Designing a minibinder against the UPF0311 protein ABOZ73_06900

The target is the UPF0311 protein ABOZ73_06900, or possibly one domain of it.

Target sequence: MRQDLSRRALIVTAGAASLTLAAQPSSAQPAAPSLVPVMTFRVEIGAGIEVGEVPGGRRRIVPIIGGRVDGDLKGTILPGGADWQTLRPDGMTEIWARYTIQPDGGGPAVIVTNPGVRKASAEVSARLAAGEDLDPSLYYFRASPVFETGAPALRWLTESVFVCAGERHPDHVALKIFRVT

The starting design, a minibinder of 63 residues: MSKREKFKKLLLRLLEAYQKKVKKGKVDEKELEEQFFRVIGYEEYVNEETLKEAEEFEKKLKS

Predicted starting complex, target first:
């Protein structure tokens, strides 16, 4: 039986195997993202247009009729946009808004596409629909706007990810826009 | 009073009835909530048919 030779030939440990990871593995894992507020929108809305039940759910269109943008971008929200909503049976409103901003200084416009969600309890939803202007902490309203523009000074709108927190008011939507850093 | 204003008042009446029905605990809360969300969503589409559906829901809540 020649068990010794094969096993001893494989067990050669001579040195201190102190491979010091003397530098701890750098904690190179990505940092948690942070949010920096950059601008606010006042999105003026018109009366909703019922589309009704379709295979994908109940649909409603909310016209966007004007408004303002203030902060790192300043401008006017142009009429002609809308939010193409889906009203889910569980009380979620799926939002898909598309509209145009004209910067105050002139120059090329900015296209906004803003998908998001709003969810509230049946109680809160009934009160909102009855015209009450409730504290936004009573519901969840978040979206992730994407921007397009040919304006060189506004290229920063295309170079980051943005999120927003929304407030539903009877005649407008207020959005606070954050840049993800 | 416009149909829209009548509907808003009906919603608040429904909310009271809904809360009482849920508090009693003898219902499928998910099904009842979904039916309430459907009625709430008619705020922009008020007519005889949507009002009738809302009134039928009120009867269900009070039964």
């Amino acid at each position: 039986m020649r068990q010794d030779l094969s096993r001893r030939a494989l067990i050669v440990t001579a040195g201190a195997a102190s491979l010091t990871l003397a530098a701890q593995p750098s904690s190179a894992q990505p940092a948690a993202p942070s949010l920096v507020p950059v601008m606010t929108f006042r999105v003026e809305i018109g009366a909703g247009i019922e589309v009704g039940e379709v295979p994908g759910g109940r649909r409603r269109i909310v016209p966007i009729i004007g408004g303002r943008v203030d902060g790192d971008l300043k401008g006017t929200i142009l009429p002609g946009g809308a939010d193409w909503q889906t009203l889910r049976p569980d009380g979620m409103t799926e939002i898909w808004a598309r509209y145009t901003i004209q910067p105050d200084g002139g120059g090329p416009a900015v296209i906004v596409t803003n998908p998001g969600v709003r969810k509230a309890s049946a109680e809160v939803s009934a009160r909102l629909a009855a015209g009450e202007d409730l504290d936004p902490s009573l519901y969840y309203f978040r979206a992730s706007p994407v921007f397009e523009t040919g304006a060189p000074a506004l290229r920063w709108l295309t170079e980051s990810v943005f999120v927003c927190a929304g407030e539903r008011h009877p005649d407008h939507v207020a959005l606070k826009i954050f840049r993800v850093t | 009073m416009s149909k829209r204003e009548k509907f808003k008042k009906l919603l608040l009446r429904l909310l009271e009835a809904y809360q009482k029905k849920v508090k009693k605990g003898k219902v499928d809360e998910k099904e009842l909530e979904e039916q309430f969300f459907r009625v709430i969503g008619y705020e922009e589409y008020v007519n005889e048919e949507t009002l009738k559906e809302a009134e039928e829901f009120e009867k269900k809540l009070k039964s």

The site on the target combines an alanine-rich helix running from A122 to A130, loops around G48 and P89, and strands bearing charged residues such as E53, R58 and R168. The binder meets it with helix 1, helix 2 and the loop that follows. All structures and binding changes here come from computer modelling of the interface, and none is measured. Each step makes an edit to the working design, the best so far, and is judged against it.

1. F37H is predicted to stabilize the complex. In binder helix 2, the phenylalanine lies against target D90, G91, S121, A122 and S125. The smaller, more polar histidine keeps G91 and A122 and picks up P89. Nearby, binder E33 now rests on target A122 and hydrogen-bonds to its backbone, so part of the benefit may come from letting a neighbour settle. H37 enters the working design.

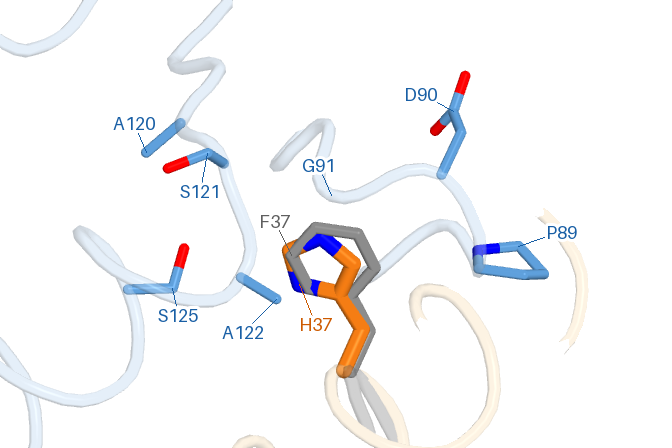
F37H is shown with the old side chain gray, the new one orange and target residues, including P89, G91 and A122, blue. Here and below, any dashes link polar atoms that lie close in one sampled model; the description keeps to bonds found in a majority of the models.

2. I40D scores far below the working design and is dropped. Binder I40, on helix 2, covers A122, S125 and A126 of the target helix, whereas the aspartate variant cannot be placed reliably on the target. Burying a charge against these small, uncharged residues is probably costly.

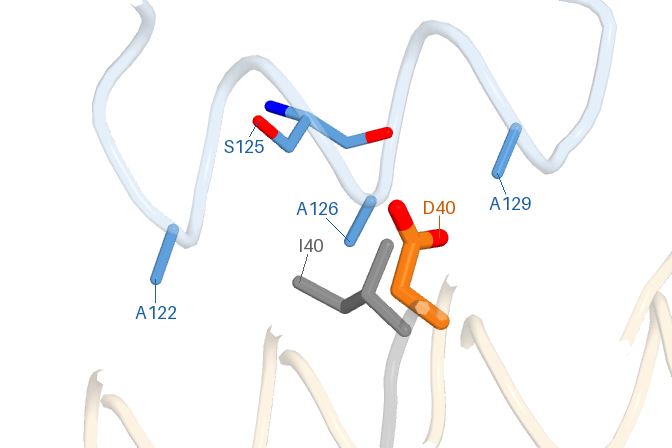
I40D is shown beside target A122, S125, A126 and A129.

3. E33Q, also in helix 2, is expected to reduce affinity sharply, so E33 stays. The glutamate hydrogen-bonds to the backbone of target A122, and with glutamine no dependable binding arrangement emerges. Since the two side chains are nearly the same size, the charged carboxylate, a stronger hydrogen-bond acceptor, seems to be what matters.

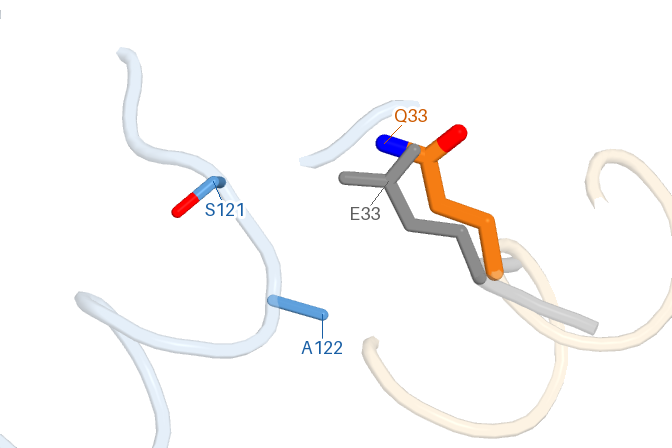
The E33Q variant is laid onto the earlier design's pose, near target S121 and A122.

4. Y45F is predicted to destabilize the complex and is not kept. Either ring at this binder loop position leans on target E50, although the variant loses the contact between binder H37 and target P89. The local contacts do not explain why removing the hydroxyl hurts.

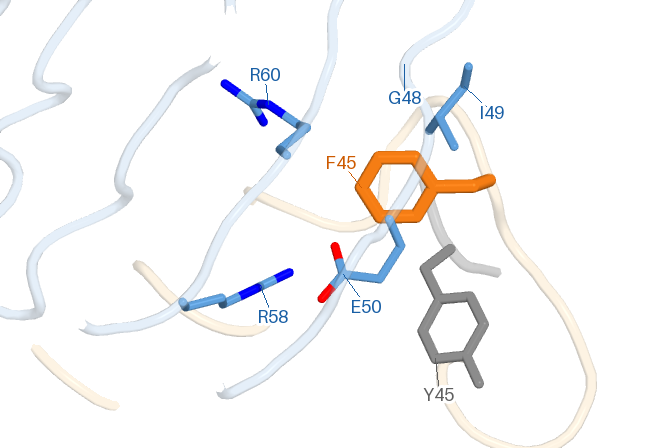
Y45F appears with target G48, E50, R58 and R60.

5. With E43R, the binder scores far below the working design. From the binder loop, E43 forms salt bridges with target R60 and R168. Arginine still touches target A129, but it brings a positive charge close to both target arginines, presumably turning attraction into repulsion. E43 is retained.

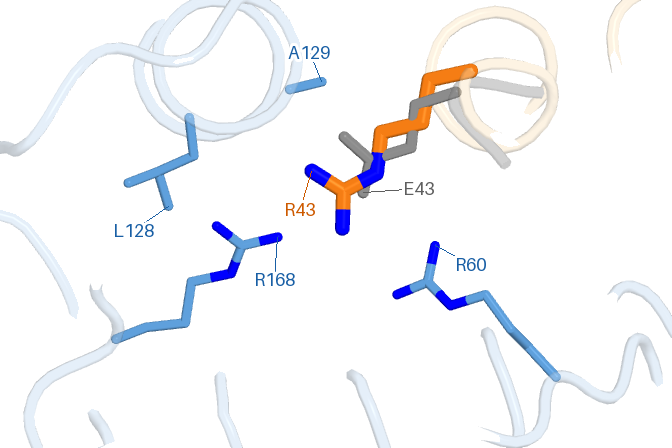
E43R is drawn with target R60, A129 and R168.

6. E34V is expected to reduce affinity greatly and is set aside. In helix 2, binder E34 rests against target P89, while the valine variant has no trustworthy modelled position. Valine is short, branched near the backbone and less suited to a helix, but without a reliable structure the cause remains uncertain.

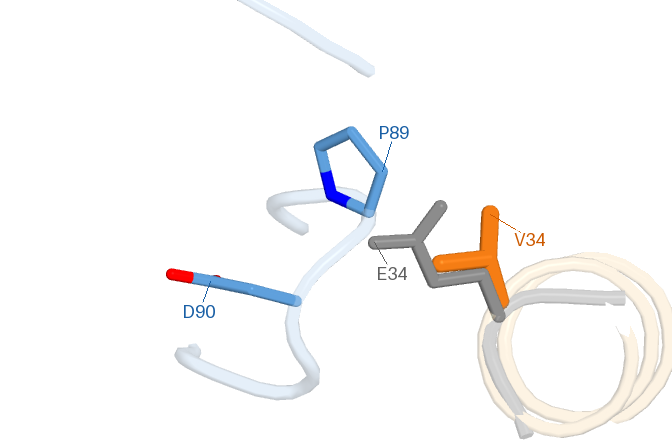
E34V is shown next to target P89 and D90.

7. E44P is predicted to destabilize the complex severely and is discarded. In the binder loop, E44 hydrogen-bonds to the backbone of target G48 and lies against G48 and R60. With proline, the binder's placement becomes uncertain. Its ring cannot make that side-chain bond and may force an unsuitable shape on the loop.

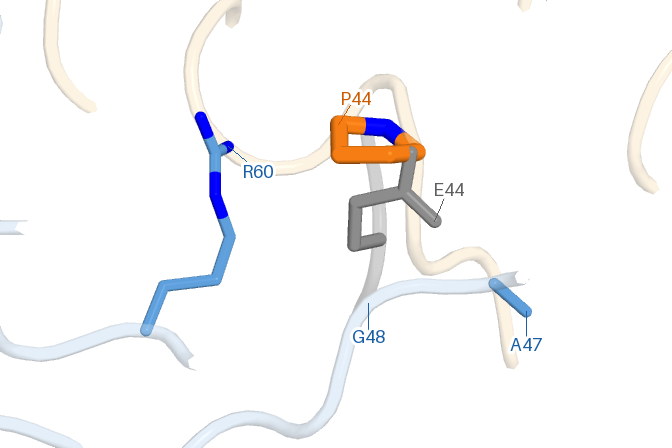
E44P appears beside target A47, G48 and R60.

8. E44F is expected to enhance affinity. Phenylalanine gives up the hydrogen bond to target G48, but it stays against G48 and R60 and also reaches A47. Glycine and alanine leave the backbone accessible, and a flat ring plausibly covers such a surface well enough to outweigh the lost bond. The working design now carries F37H+E44F.

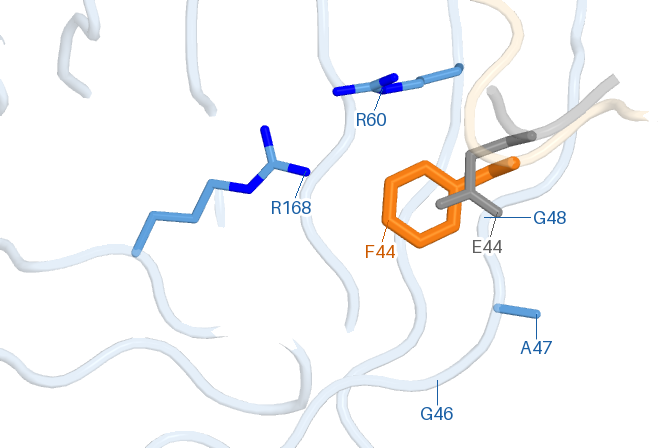
E44F is drawn with target A47, G48, R60 and R168.

9. H37R scores below the working design, so histidine remains. Arginine keeps target G91 and A122, leaves P89, and adds hydrogen bonds to S125 and the A120 backbone. Among other shifts, binder Q19 gains a hydrogen bond to target E123, but target A122 loses its bond with binder E33 and its contact with binder I40. The long side chain may cost its neighbours more than the new bonds repay.

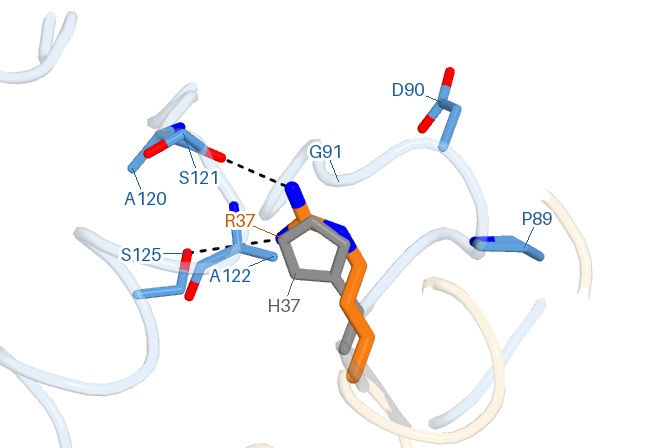
H37R is shown among target G91, A120, A122 and S125.

10. E33D scores about level with the working design, which keeps E33. The shorter aspartate no longer nestles against target A122 but preserves the hydrogen bond to its backbone, and binder H37 gains a bond to the backbone of target A120. Together with step 3, this suggests that the carboxylate counts for more than side-chain length.

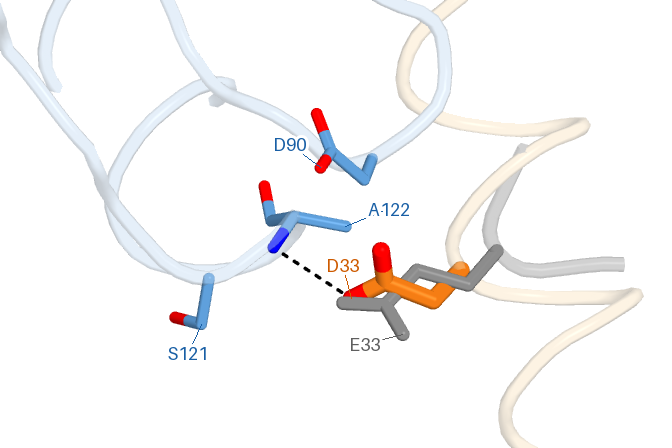
E33D appears with target D90, S121 and A122.

11. I40L is predicted to destabilize the complex substantially and is rejected. Leucine meets target A122, S125 and A126 just as isoleucine does, so the contacts offer no explanation. The two isomers branch at different points, and this surface may be sensitive to the exact shape.

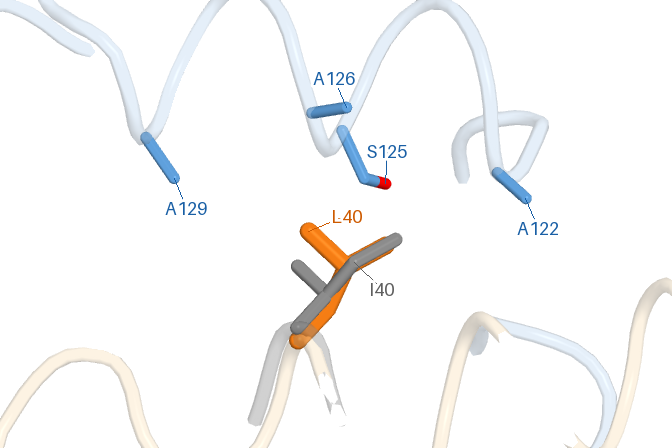
I40L is drawn against target A122, S125, A126 and A129.

12. E34L scores far below the working design, and glutamate stays. Leucine keeps target P89 and adds D90, while binder L11 reaches target A130 and the backbone of binder G41 bonds to target R60. However, binder E33 loses its hold on target A122, and binder Y18 parts from target E123. Leucine suits helices, so poor helix formation cannot account for both this result and E34V. The position more likely prefers a polar or acidic residue.

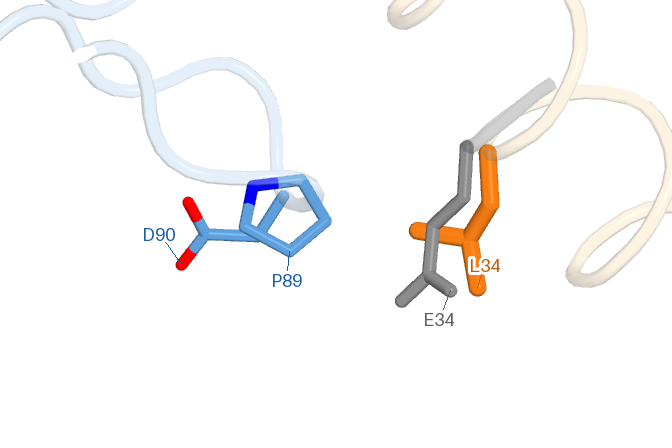
E34L is shown beside target P89 and D90.

13. For E33I, the expected outcome is greatly reduced affinity, and the edit is dropped. The isoleucine side chain cannot reproduce glutamate's hydrogen bond to the backbone of target A122, and the variant finds no convincing fit. This agrees with a need for a carboxylate here.

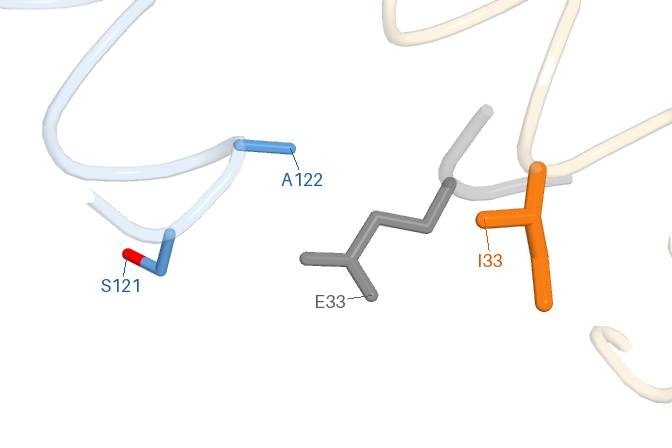
The E33I variant is overlaid on the earlier design's pose, with target S121 and A122.

14. Q19R scores above the working design. In binder helix 1, glutamine simply touches target E123, whereas arginine forms a salt bridge with it. That attraction apparently outweighs the nearby positive charge of target R127. Binder H37 also gains contact with target S121, while binder Y18 loses contact with E123. The working design becomes Q19R+F37H+E44F.

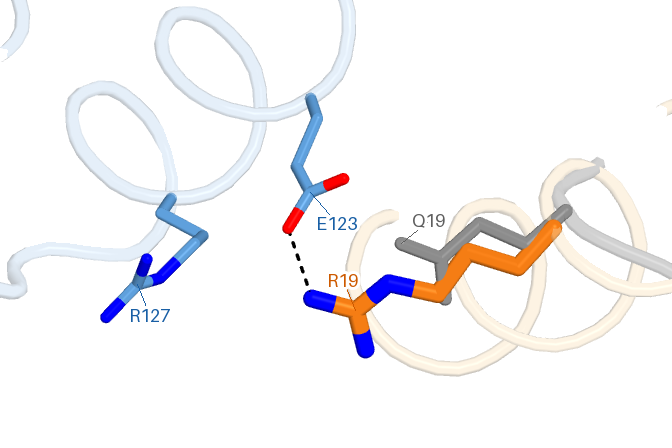
Q19R appears with target E123 and R127.

15. I40A is predicted to destabilize the complex strongly, so isoleucine is kept. Where I40 sits snugly on target A122, S125 and A126, alanine only grazes S125, A126 and A129. Binder H37 gains a hydrogen bond to target S125, but binder E33 loses its bond to A122. Alongside I40D and I40L, this points to a need for nonpolar bulk of a particular shape.

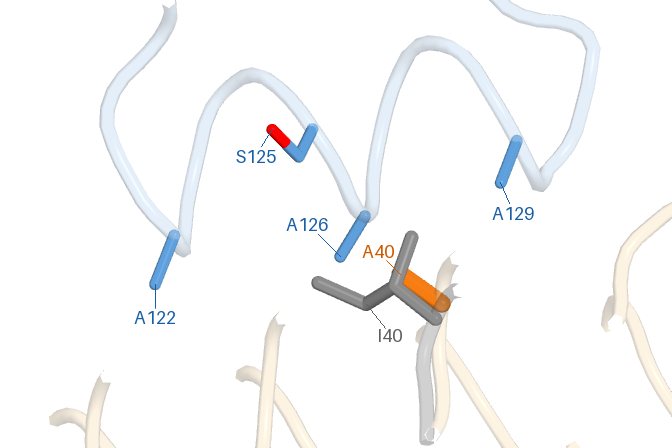
I40A is shown with target A122, S125, A126 and A129.

16. K8R leaves predicted affinity essentially unchanged, and the working design keeps K8. From helix 1, both side chains lie against target A130. Each is long and positively charged, so the alanine probably meets much the same surface either way.

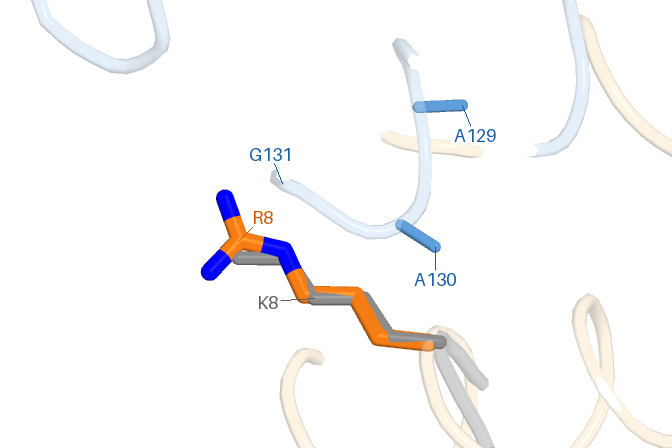
K8R is drawn near target A129, A130 and G131.

17. F44M is expected to reduce affinity by a wide margin, and F44 stays. Methionine keeps target G48 and reaches V62, but it loses A47 and R60. Hydrophobicity alone appears insufficient, as a narrow, flexible chain may not cover this patch the way a ring does.

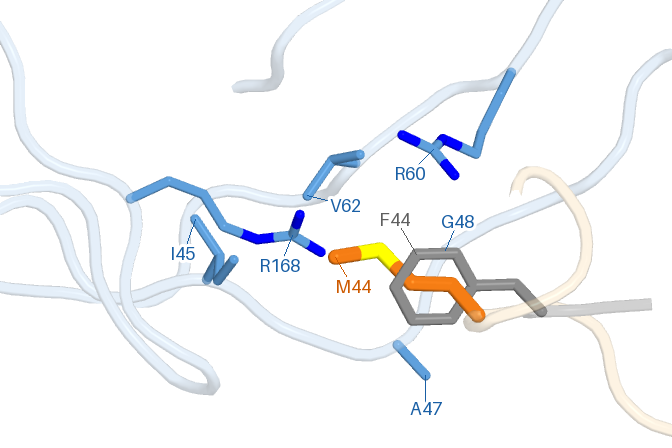
F44M appears among target A47, G48, R60 and V62.

The best design overall carries Q19R+F37H+E44F. It scores far above the starting design, and its interface is predicted with confidence.

Final sequence: MSKREKFKKLLLRLLEAYRKKVKKGKVDEKELEEQFHRVIGYEFYVNEETLKEAEEFEKKLKS

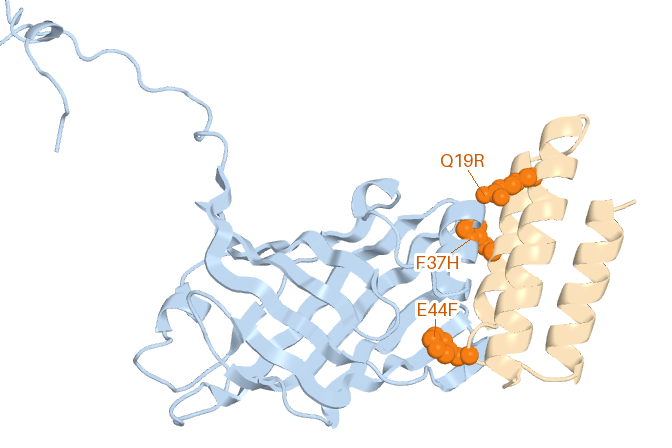
The whole final complex shows the target in pale blue and the binder in pale orange, with the side chains changed by Q19R+F37H+E44F as orange spheres.

Against the target helix, the predictions favor close nonpolar packing flanked by specific polar contacts. On the binder, that means isoleucine at position 40, glutamate or aspartate at 33 for the backbone of target A122, histidine rather than phenylalanine or arginine at 37, and arginine at 19 to pair with target E123. Lysine and arginine serve equally at 8. Binder L11, L12, L15 and F36 also line this helix, and R38, G41 and Y42 meet the target strands, though their preferences are untested.

In the binder loop, the predictions favor glutamate at 43 facing target R60 and R168, phenylalanine at 44 over target A47 and G48, and tyrosine at 45. They argue against removing the carboxylate at 33, placing valine or leucine at 34, changing the shape or polarity of 40, reversing the charge at 43, and using proline or methionine at 44.